# Side-chain swaps in a nanobody against an anaerobic ribonucleoside-triphosphate reductase-activating protein

The target was the anaerobic ribonucleoside-triphosphate reductase-activating protein from Eubacteriales.

Target sequence: MNWAEIKTNDIANGEGVRTSLFVSGCRHHCKNCFNSITWDFGYGNLFTEETMEEIFDSVDHDWINGITLLGGEPFEPENQKVLVPFLVMFREKFPNKNVWCYTGFTFEEILGTTEPKSRAATDISKEMLSLIDVLVDGPFIEDLHSITLKFRGSSNQRIIDIKKTAEQKKIVLYLE

Starting nanobody, numbered sequentially along the chain: EVQLVESGGGLVQAGGSLRLSCVASGITVSRRWMAWYRQPPGNERDWVATILRDHTLYADSVKGRFTVSRDNAKNTLYLQMNSLEPEDTATYYCWDNSTNIWGQGTLVTVSS

Folding the sequences together gives this model.
């Protein structure tokens, strides 16, 4: 997996102050995508253990609430295989910090309950979901864009509380 | 120069066991982010297991049957494969995260 950008002290991509990881690689190719340069899986730098430690150092402050995954598509199968081990390490080192993830897939696609089965539904996709606190799901749709939306680009997107959704066995929104 | 060399593949009957070795040179395997992948005949390369420091992760298809480990004195990563099934037939590859280097692979054939 490659990454395009790491933003420290980011207040734009999730609630609170965060380190945001912009991954590379996306097959969605949405019209007017905010991050179209990140479509290329080869764009940017290789994600390594040194990259992981850099992120850990960046969040190791009391004012940092957690990390955000976005950029290209975090749930591309190639990216899941790198992000899962990283998130396991993050959760172990920082159990009191949270994880936000932006995805162009829907929660249902990631669970593998859609027809045809989505490429996002891998043998590790449910583990990846379990390592995320807040999922902002769904594709960006320009016709549904509003400047009044908080932490999402278009009104079709949902801000899902993953833990409460799992506990209640129905979609529970973190924010409306 | 970093090199990874897999060995220990071969023909085994279903229910049998094999231990694969990945000998590293140019890096020290201790605590490193490394993984095993496999490529079944005529298919894409699939993730099998990851080791990062003291943590191991496994694909659902191998969980409970396969164990990844390392011997730091021999600079070697292992994959212990138990209760082998015909679906485990593949070329097995060792991978190092930091260098993005792959081994050349070792063939495992599981007969019914």
């Amino acid at each position: 997996m490659n990454w395009a950008e790491i933003k420290t002290n980011d207040i734009a991509n999730g609630e609170g102050v965060r380190t945001s990881l912009f991954v590379s690689g996306c097959r969605h190719h949405c019209k007017n995508c905010f991050n179209s340069i990140t479509w290329d899986f080869g764009y940017g730098n290789l994600f390594t253990e040194e990259t992981m430690e850099e992120i850990f150092d960046s969040v190791d402050h009391d004012w940092i609430n957690g990390i955000t995954l976005l950029g290209g598509e975090p749930f591309e199968p190639e990216n899941q295989k790198v992000l899962v081990p990283f998130l396991v390490m993050f959760r172990e080192k920082f159990p009191n910090k949270n994880v936000w993830c932006y995805t162009g897939f829907t929660f249902e696609e990631i669970l593998g309950t859609t027809e045809p089965k989505s490429r996002a539904a891998t043998d590790i996709s449910k583990e990846m979901l379990s390592l995320i606190d807040v999922l902002v799901d769904g594709p960006f749709i320009e016709d549904l864009h509003s400047i009044t939306l908080k932490f999402r680009g278009s009104s079709n997107q949902r801000i899902i509380d993953i833990k409460k959704t799992a506990e209640q066995k129905k979609i529970v929104l973190y924010l409306e | 120069e970093v090199q990874l060399v897999e060995s220990g593949g071969g023909l085994v009957q279903a229910g049998g066991s094999l231990r694969l070795s990945c000998v590293a040179s140019g890096i020290t395997v201790s605590r490193r982010w490394m993984a095993w992948y496999r490529q079944p005949p005529g298919n894409e390369r699939d993730w099998v297991a990851t080791i990062l420091r003291d943590h191991t992760l496994y694909a659902d298809s191998v969980k409970g049957r396969f164990t990844v480990s390392r011997d730091n004195a021999k600079n070697t990563l292992y994959l212990q494969m138990n209760s082998l099934e015909p679906e485990d037939t593949a070329t097995y590859y060792c991978w190092d995260n930091s260098t993005n280097i792959w081994g050349q692979g070792t063939l495992v054939t599981v007969s019914s």

No experimental data underlie these structures or outcomes; all are computed predictions.

## 1. Leu52Tyr + Leu57Trp

This pair of CDR2 swaps came out ahead of the starting design in the prediction. Tyr52 kept the leucine's packing against target Glu49, Met52 and Met89 and added a hydrogen bond to Glu49. Trp57 still covered target Val84 and Pro85, but also reached Val88 and hydrogen-bonded to Glu127. Binder Trp33 lost contact with target Thr48.

Aromatic rings bearing a donor plausibly suited this nonpolar patch edged with glutamates, though neither swap could be credited alone. The variant became the incumbent, the design on which later swaps were made.

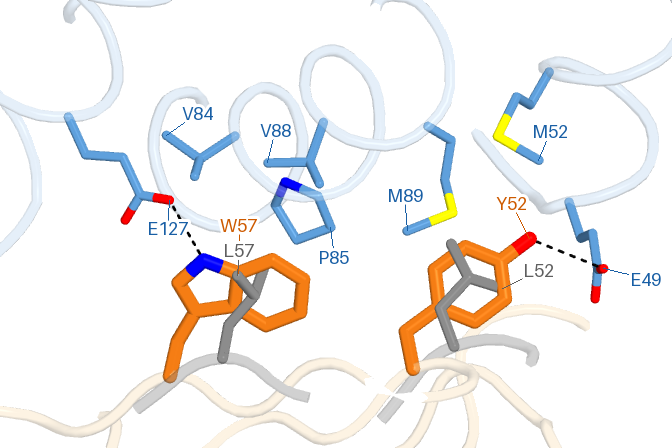
Leu52Tyr + Leu57Trp near target Glu49, Met89, Val88 and Glu127, with old side chains gray, new ones orange and target residues blue. These views use one predicted model apiece and draw its polar contacts as dashes; only those that persist from model to model count as bonds in the text.

## 2. Trp57Phe + Ala59Ile

By the score, this variant was far inferior to the incumbent. Phe57 preserved the packing on target Val84, Pro85 and Val88 but, lacking the indole NH, lost the hydrogen bond to Glu127. Also in CDR2, Ile59 pressed against target Asp123, which alanine had only grazed. The missing bond, a greasy group beside a carboxylate, or both may have been responsible.

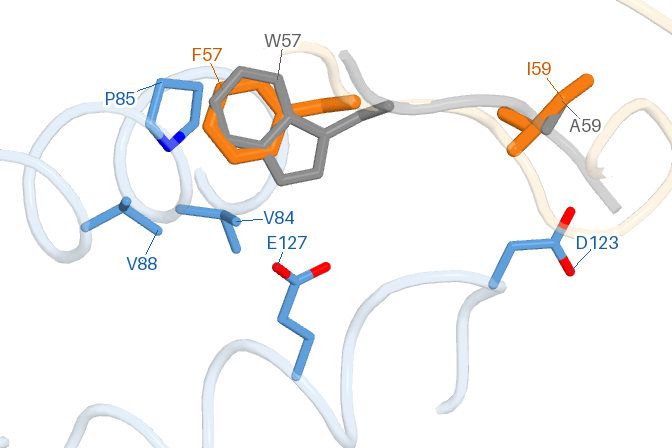
Trp57Phe + Ala59Ile with target Val84, Pro85, Val88, Asp123 and Glu127.

## 3. Trp33Tyr + Ser98Thr

The prediction put this variant far behind. In CDR1, Tyr33 retained target Val82 and Pro85 and hydrogen-bonded to the Lys81 backbone, but gave up Phe47. In CDR3, Thr98 touched the target only lightly, as serine had, while neighbouring Asn97 lost its bond to the target's Glu49 backbone. A hydroxyl may have been a poor fit for the largely nonpolar site at position 33, or the CDR3 disturbance may have mattered more.

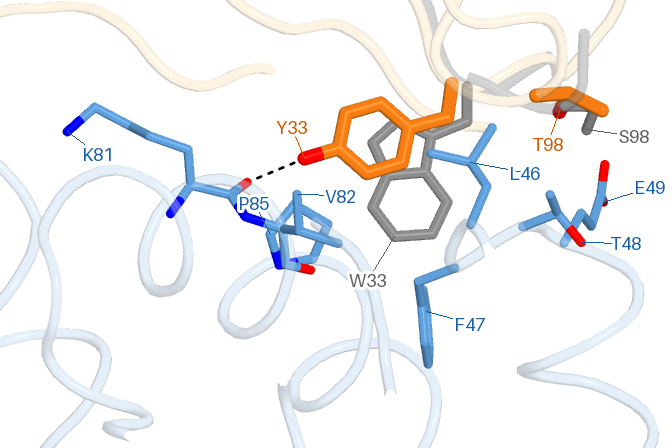
Trp33Tyr + Ser98Thr with target Phe47, Glu49, Lys81, Val82 and Pro85.

## 4. Trp33Val + His55Arg

This combination fell far behind in the prediction, and no reliable complex was obtained. In the incumbent, Trp33 lay against target Phe47, Val82 and Pro85, while His55 in CDR2 rested on Val88 and Met89 and hydrogen-bonded to Glu92. Valine may have been too short for the first site, or arginine too long for the second.

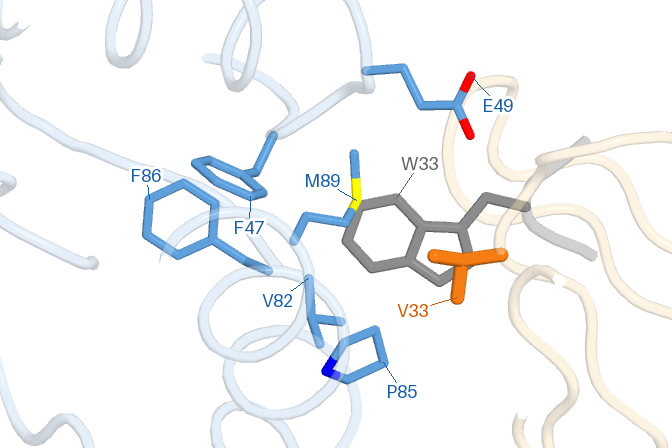
Trp33Val with target Phe47, Val82, Pro85 and Met89.

## 5. Tyr52Gln + Ser98Lys

The variant was inferior by the score. Gln52 kept only target Met89, surrendering the tyrosine's packing on Glu49 and Met52 and its hydrogen bond to Glu49. Lys98 went beyond the serine's slight contacts to form a salt bridge with target Glu50. That peripheral ion pair apparently did not make up for a polar side chain on the methionine patch.

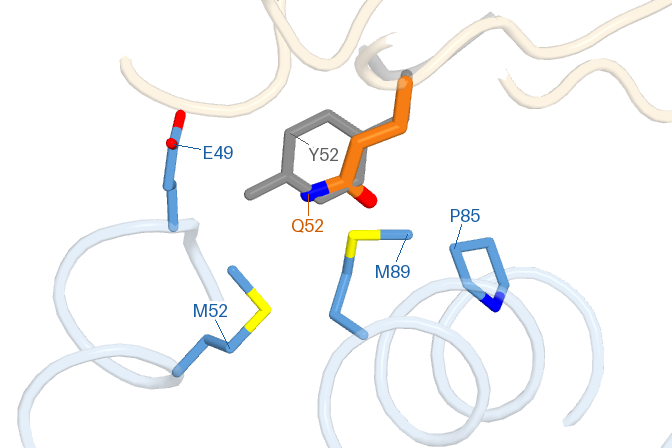
Tyr52Gln with target Glu49, Met52, Pro85 and Met89.

## 6. Arg53Trp + Ala59Lys

These swaps left the design far behind the incumbent in the prediction. Arg53 in CDR2 had formed salt bridges with target Glu49 and Glu53; tryptophan kept only its packing on Met89. Lys59 gained a salt bridge to target Asp123, but binder His55 lost Met89 and Asn97 lost its bond to the Glu49 backbone. Leaving two neighbouring glutamates without their cation was a likely cost.

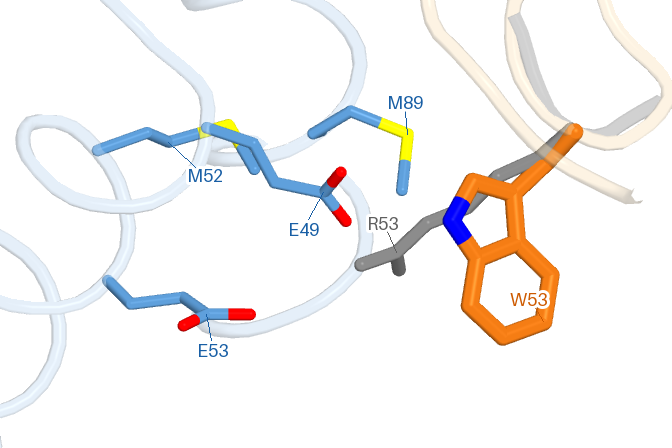
Arg53Trp with target Glu49, Met52, Glu53 and Met89.

## 7. Tyr52His + Ala59Pro

The score rated this variant far inferior. The contacts did not explain why: His52 reproduced the tyrosine's hydrogen bond to target Glu49 and its packing on Met52 and Met89, and Pro59 merely brushed Asp123, like alanine. Proline, which lacks a backbone NH, might have strained the end of CDR2.

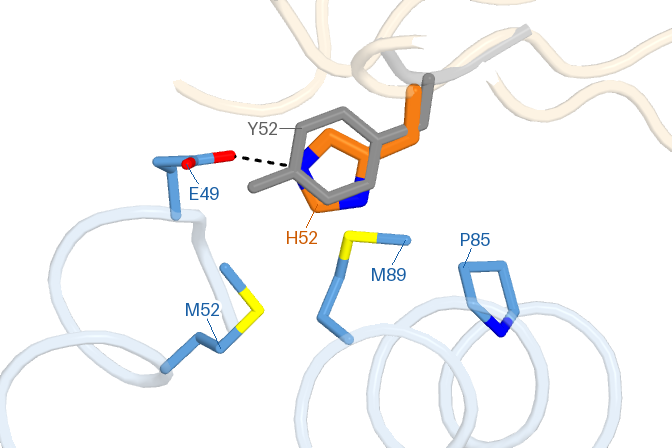
Tyr52His with target Glu49, Met52, Pro85 and Met89.

## 8. Asn97His + Asn100Gly

This CDR3 pair came out behind in the prediction. Asn97 had hydrogen-bonded to the backbone of target Phe47 and Glu49; histidine kept only the first bond, while adding packing on Phe47 and Val82. Gly100 lost most of the asparagine's contact with target Leu46, and binder Arg53 lost its salt bridge to Glu49. A compact amide seemed better matched to this stretch of target backbone.

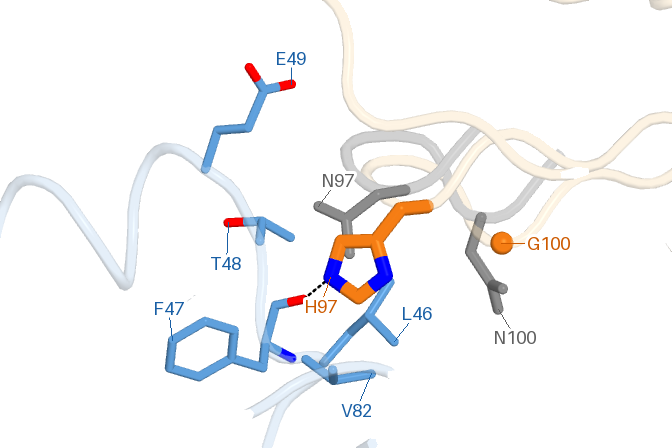
Asn97His + Asn100Gly with target Leu46, Phe47, Glu49 and Val82.

## 9. Thr50Ala + Ser98Phe

The result was far inferior by the score. In CDR2, Ala50 lost the threonine's faint contact with target Pro85. Phe98 settled on target Thr48, but binder Asn97 again lost its bond to the Glu49 backbone. The bulky ring may have displaced CDR3, although a structural role for Thr50 could not be excluded.

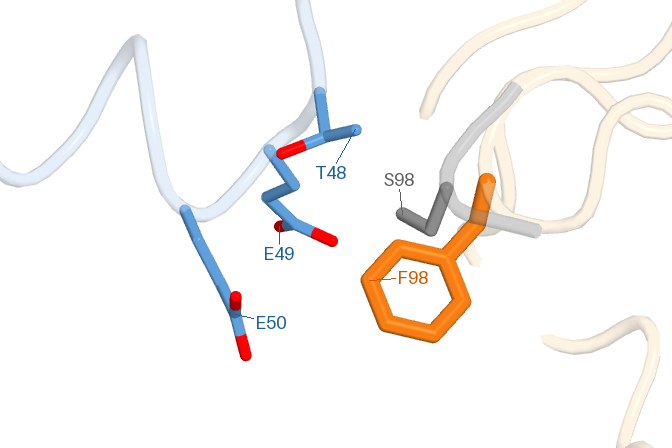
Ser98Phe with target Thr48, Glu49 and Glu50.

## 10. Arg53Lys + His55Leu

In the prediction this variant finished far behind, with no trustworthy binding arrangement. Lysine retained the positive charge but not the broad guanidinium group that had paired with target Glu49 and Glu53. Leucine could not replace the histidine's hydrogen bond to target Glu92. Either change could have been decisive.

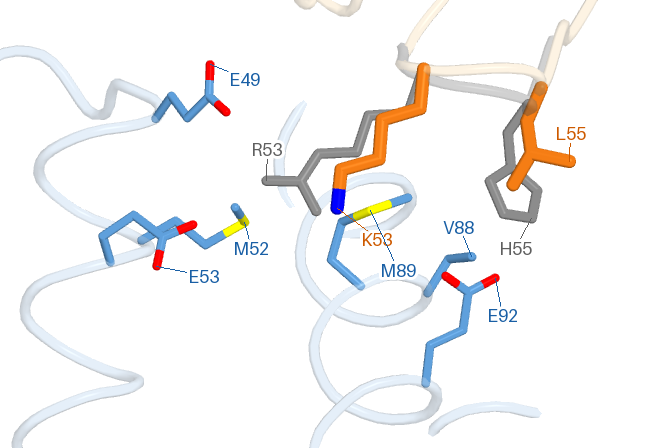
Arg53Lys + His55Leu, laid onto the earlier design's pose, with target Glu49, Glu53, Met89 and Glu92.

## 11. Asn97Tyr + Asn100Val

By the score this pair was far inferior, and its placement on the target was uncertain. The swaps removed Asn97, which had bonded to the backbone of target Phe47 and Glu49, and Asn100, which had rested on Leu46. A large ring at position 97 may not have fitted so close to the target's main chain.

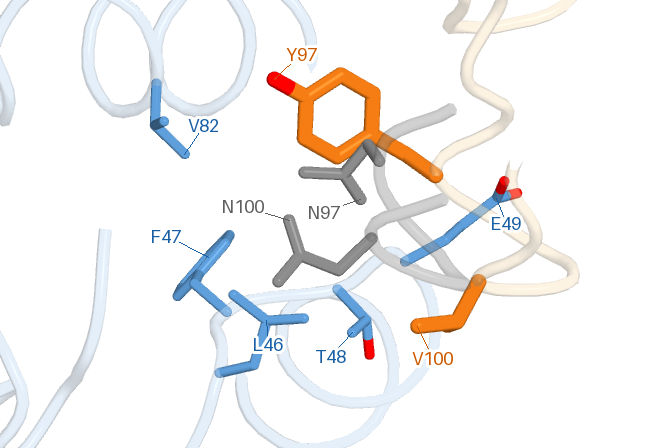
Asn97Tyr + Asn100Val with target Leu46, Phe47, Glu49 and Val82.

## 12. Ser30Asn + Tyr52Leu

This variant came out ahead in the prediction and became the incumbent. Position 30 in CDR1 made no lasting target contact as serine or asparagine. Leu52, the original residue, lay against target Pro85 and Met89, giving up Glu49 and Met52, while binder Trp33 gained packing on Glu49.

The contacts offered no clear reason for the gain, and Asn30 may have acted indirectly on its loop. The hydrogen bond from position 52 was evidently dispensable in this setting.

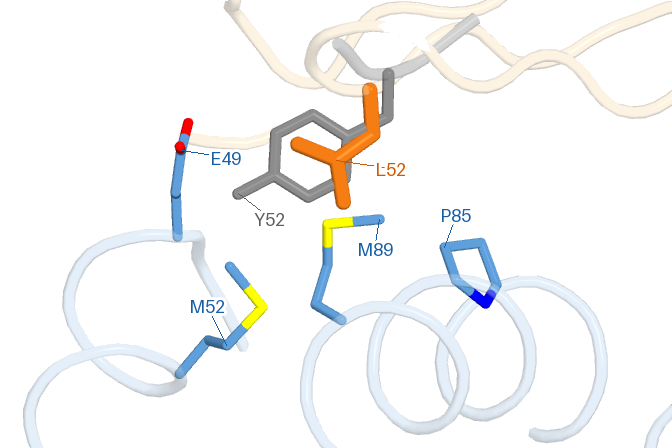
Tyr52Leu with target Glu49, Met52, Pro85 and Met89.

## 13. Arg53Met + Ser98Thr

Against the new incumbent, this variant was inferior by the score. Met53 exchanged the salt bridges to target Glu49 and Glu53 for packing on Met89. Thr98 firmed up the serine's light touch, packing on target Thr48 and hydrogen-bonding to Glu49. These gains apparently could not offset the lost charge pairing.

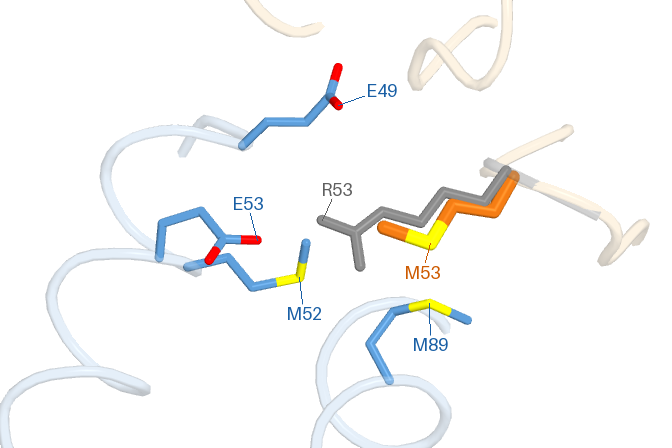
Arg53Met with target Glu49, Met52, Glu53 and Met89.

## 14. Arg53His + Ser98Lys

The prediction placed this pair behind the incumbent. His53, shorter and mostly neutral, leaned on target Met89 and formed neither of the arginine's salt bridges, while binder His55 lost Met89. Lys98 again paired with target Glu50. Positive charge there seemed no substitute for a cation at Glu49 and Glu53.

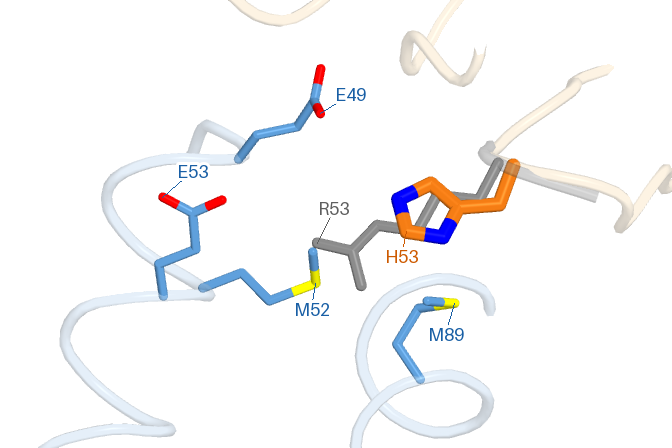
Arg53His with target Glu49, Met52, Glu53 and Met89.

## 15. Trp33Met + Leu52Tyr

This variant was superior by the score and took over as the incumbent. Met33 kept target Val82 and Pro85, released Phe47, Thr48 and Glu49, and reached Met52. Tyr52 added packing on target Glu49 and Met52 and a hydrogen bond to Glu49, while retaining the leucine's Pro85 and Met89.

Binder Ser98 now rested on target Thr48 and took over from Asn97 the bond to the Glu49 backbone. Binder His55 lost packing on Glu92 but kept its hydrogen bond. Flexible methionine may have let the tyrosine and CDR3 settle better, though the two swaps were not separated.

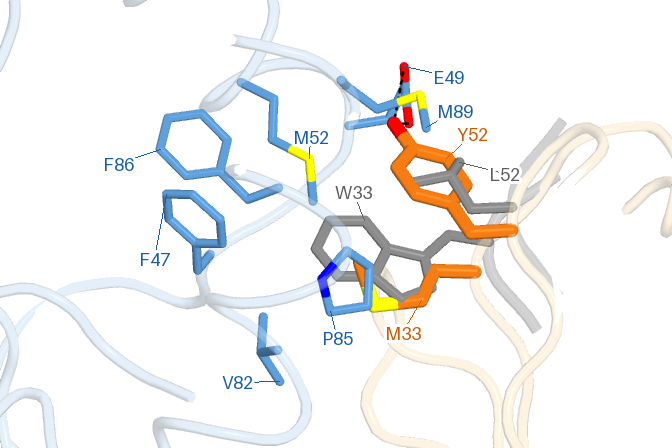
Trp33Met + Leu52Tyr with target Phe47, Glu49, Met52, Val82, Pro85 and Met89.

## 16. Tyr52Trp + Arg53Ser

The variant trailed far behind in the prediction. Trp52 extended the tyrosine's packing to target Phe86 but lost its hydrogen bond to Glu49. Ser53 kept Met89 and lost both salt bridges. The backbone of binder Met33 gained a bond to target Glu49, and His55 regained packing on Glu92, yet the wider contact did not appear to compensate for the arginine.

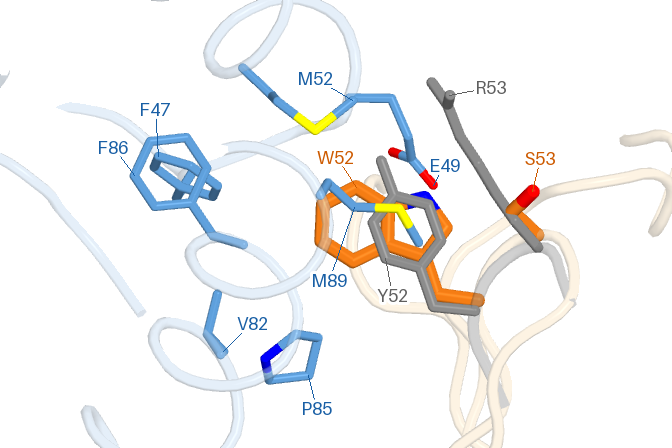
Tyr52Trp + Arg53Ser with target Glu49, Met52, Pro85, Phe86 and Met89.

## 17. Arg53Asn + Ser98Phe

By the score, these swaps were far inferior. Asn53 retained target Met89 but neither salt bridge. Phe98 lay against target Thr48 and Glu49 without the serine's bond to the Glu49 backbone. Binder Tyr52 also lost Glu49, and Asn97 traded its bond to the Phe47 backbone for packing on Val82. The unravelling of this polar network was the likely cause.

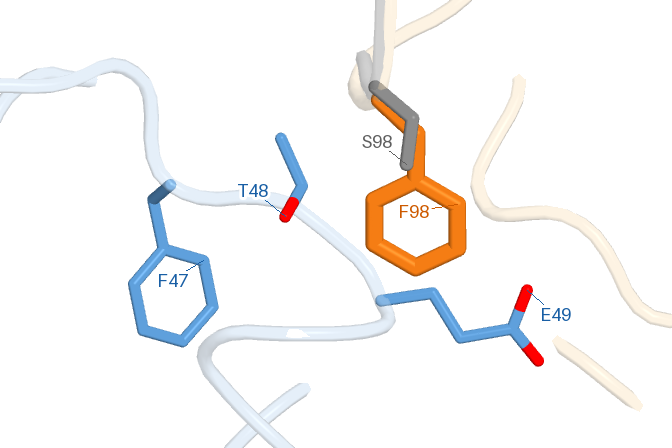
Ser98Phe with target Phe47, Thr48 and Glu49.

## What the predictions favored

The best design was variant 15, carrying Ser30Asn + Trp33Met + Leu52Tyr + Leu57Trp. It came out far ahead of the start in the prediction, with a confidently modelled interface.

Final nanobody: EVQLVESGGGLVQAGGSLRLSCVASGITVNRRMMAWYRQPPGNERDWVATIYRDHTWYADSVKGRFTVSRDNAKNTLYLQMNSLEPEDTATYYCWDNSTNIWGQGTLVTVSS

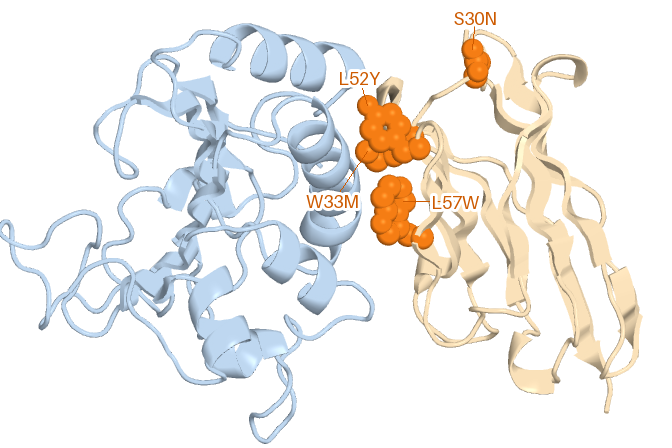
The final complex, with the target pale blue, the binder pale orange and side chains that differ from the start as orange spheres.

The predictions favored nonpolar cover for target Met52, Val82, Val84, Pro85, Val88 and Met89. On the binder, this came from a long hydrophobic side chain at 33, tyrosine at 52 (leucine also served beside Trp33) and tryptophan at 57. Framework Trp47 rested on target Lys81 and Ile124.

The surrounding glutamates called for well-placed polar partners: binder Arg53 for target Glu49 and Glu53, Tyr52 for Glu49, His55 for Glu92 and Trp57 for Glu127. In CDR3, compact polar Asn97 and Ser98 bonded to the target backbone at Phe47 and Glu49, and Asn100 lay against Leu46.

Because every swap was made in a pair, individual blame remained an inference. Still, the predictions disfavored every variant that replaced binder Arg53, His55 or Asn97, or enlarged Ala59 or Ser98. They also argued against giving up established contacts for new salt bridges to target Glu50 or Asp123.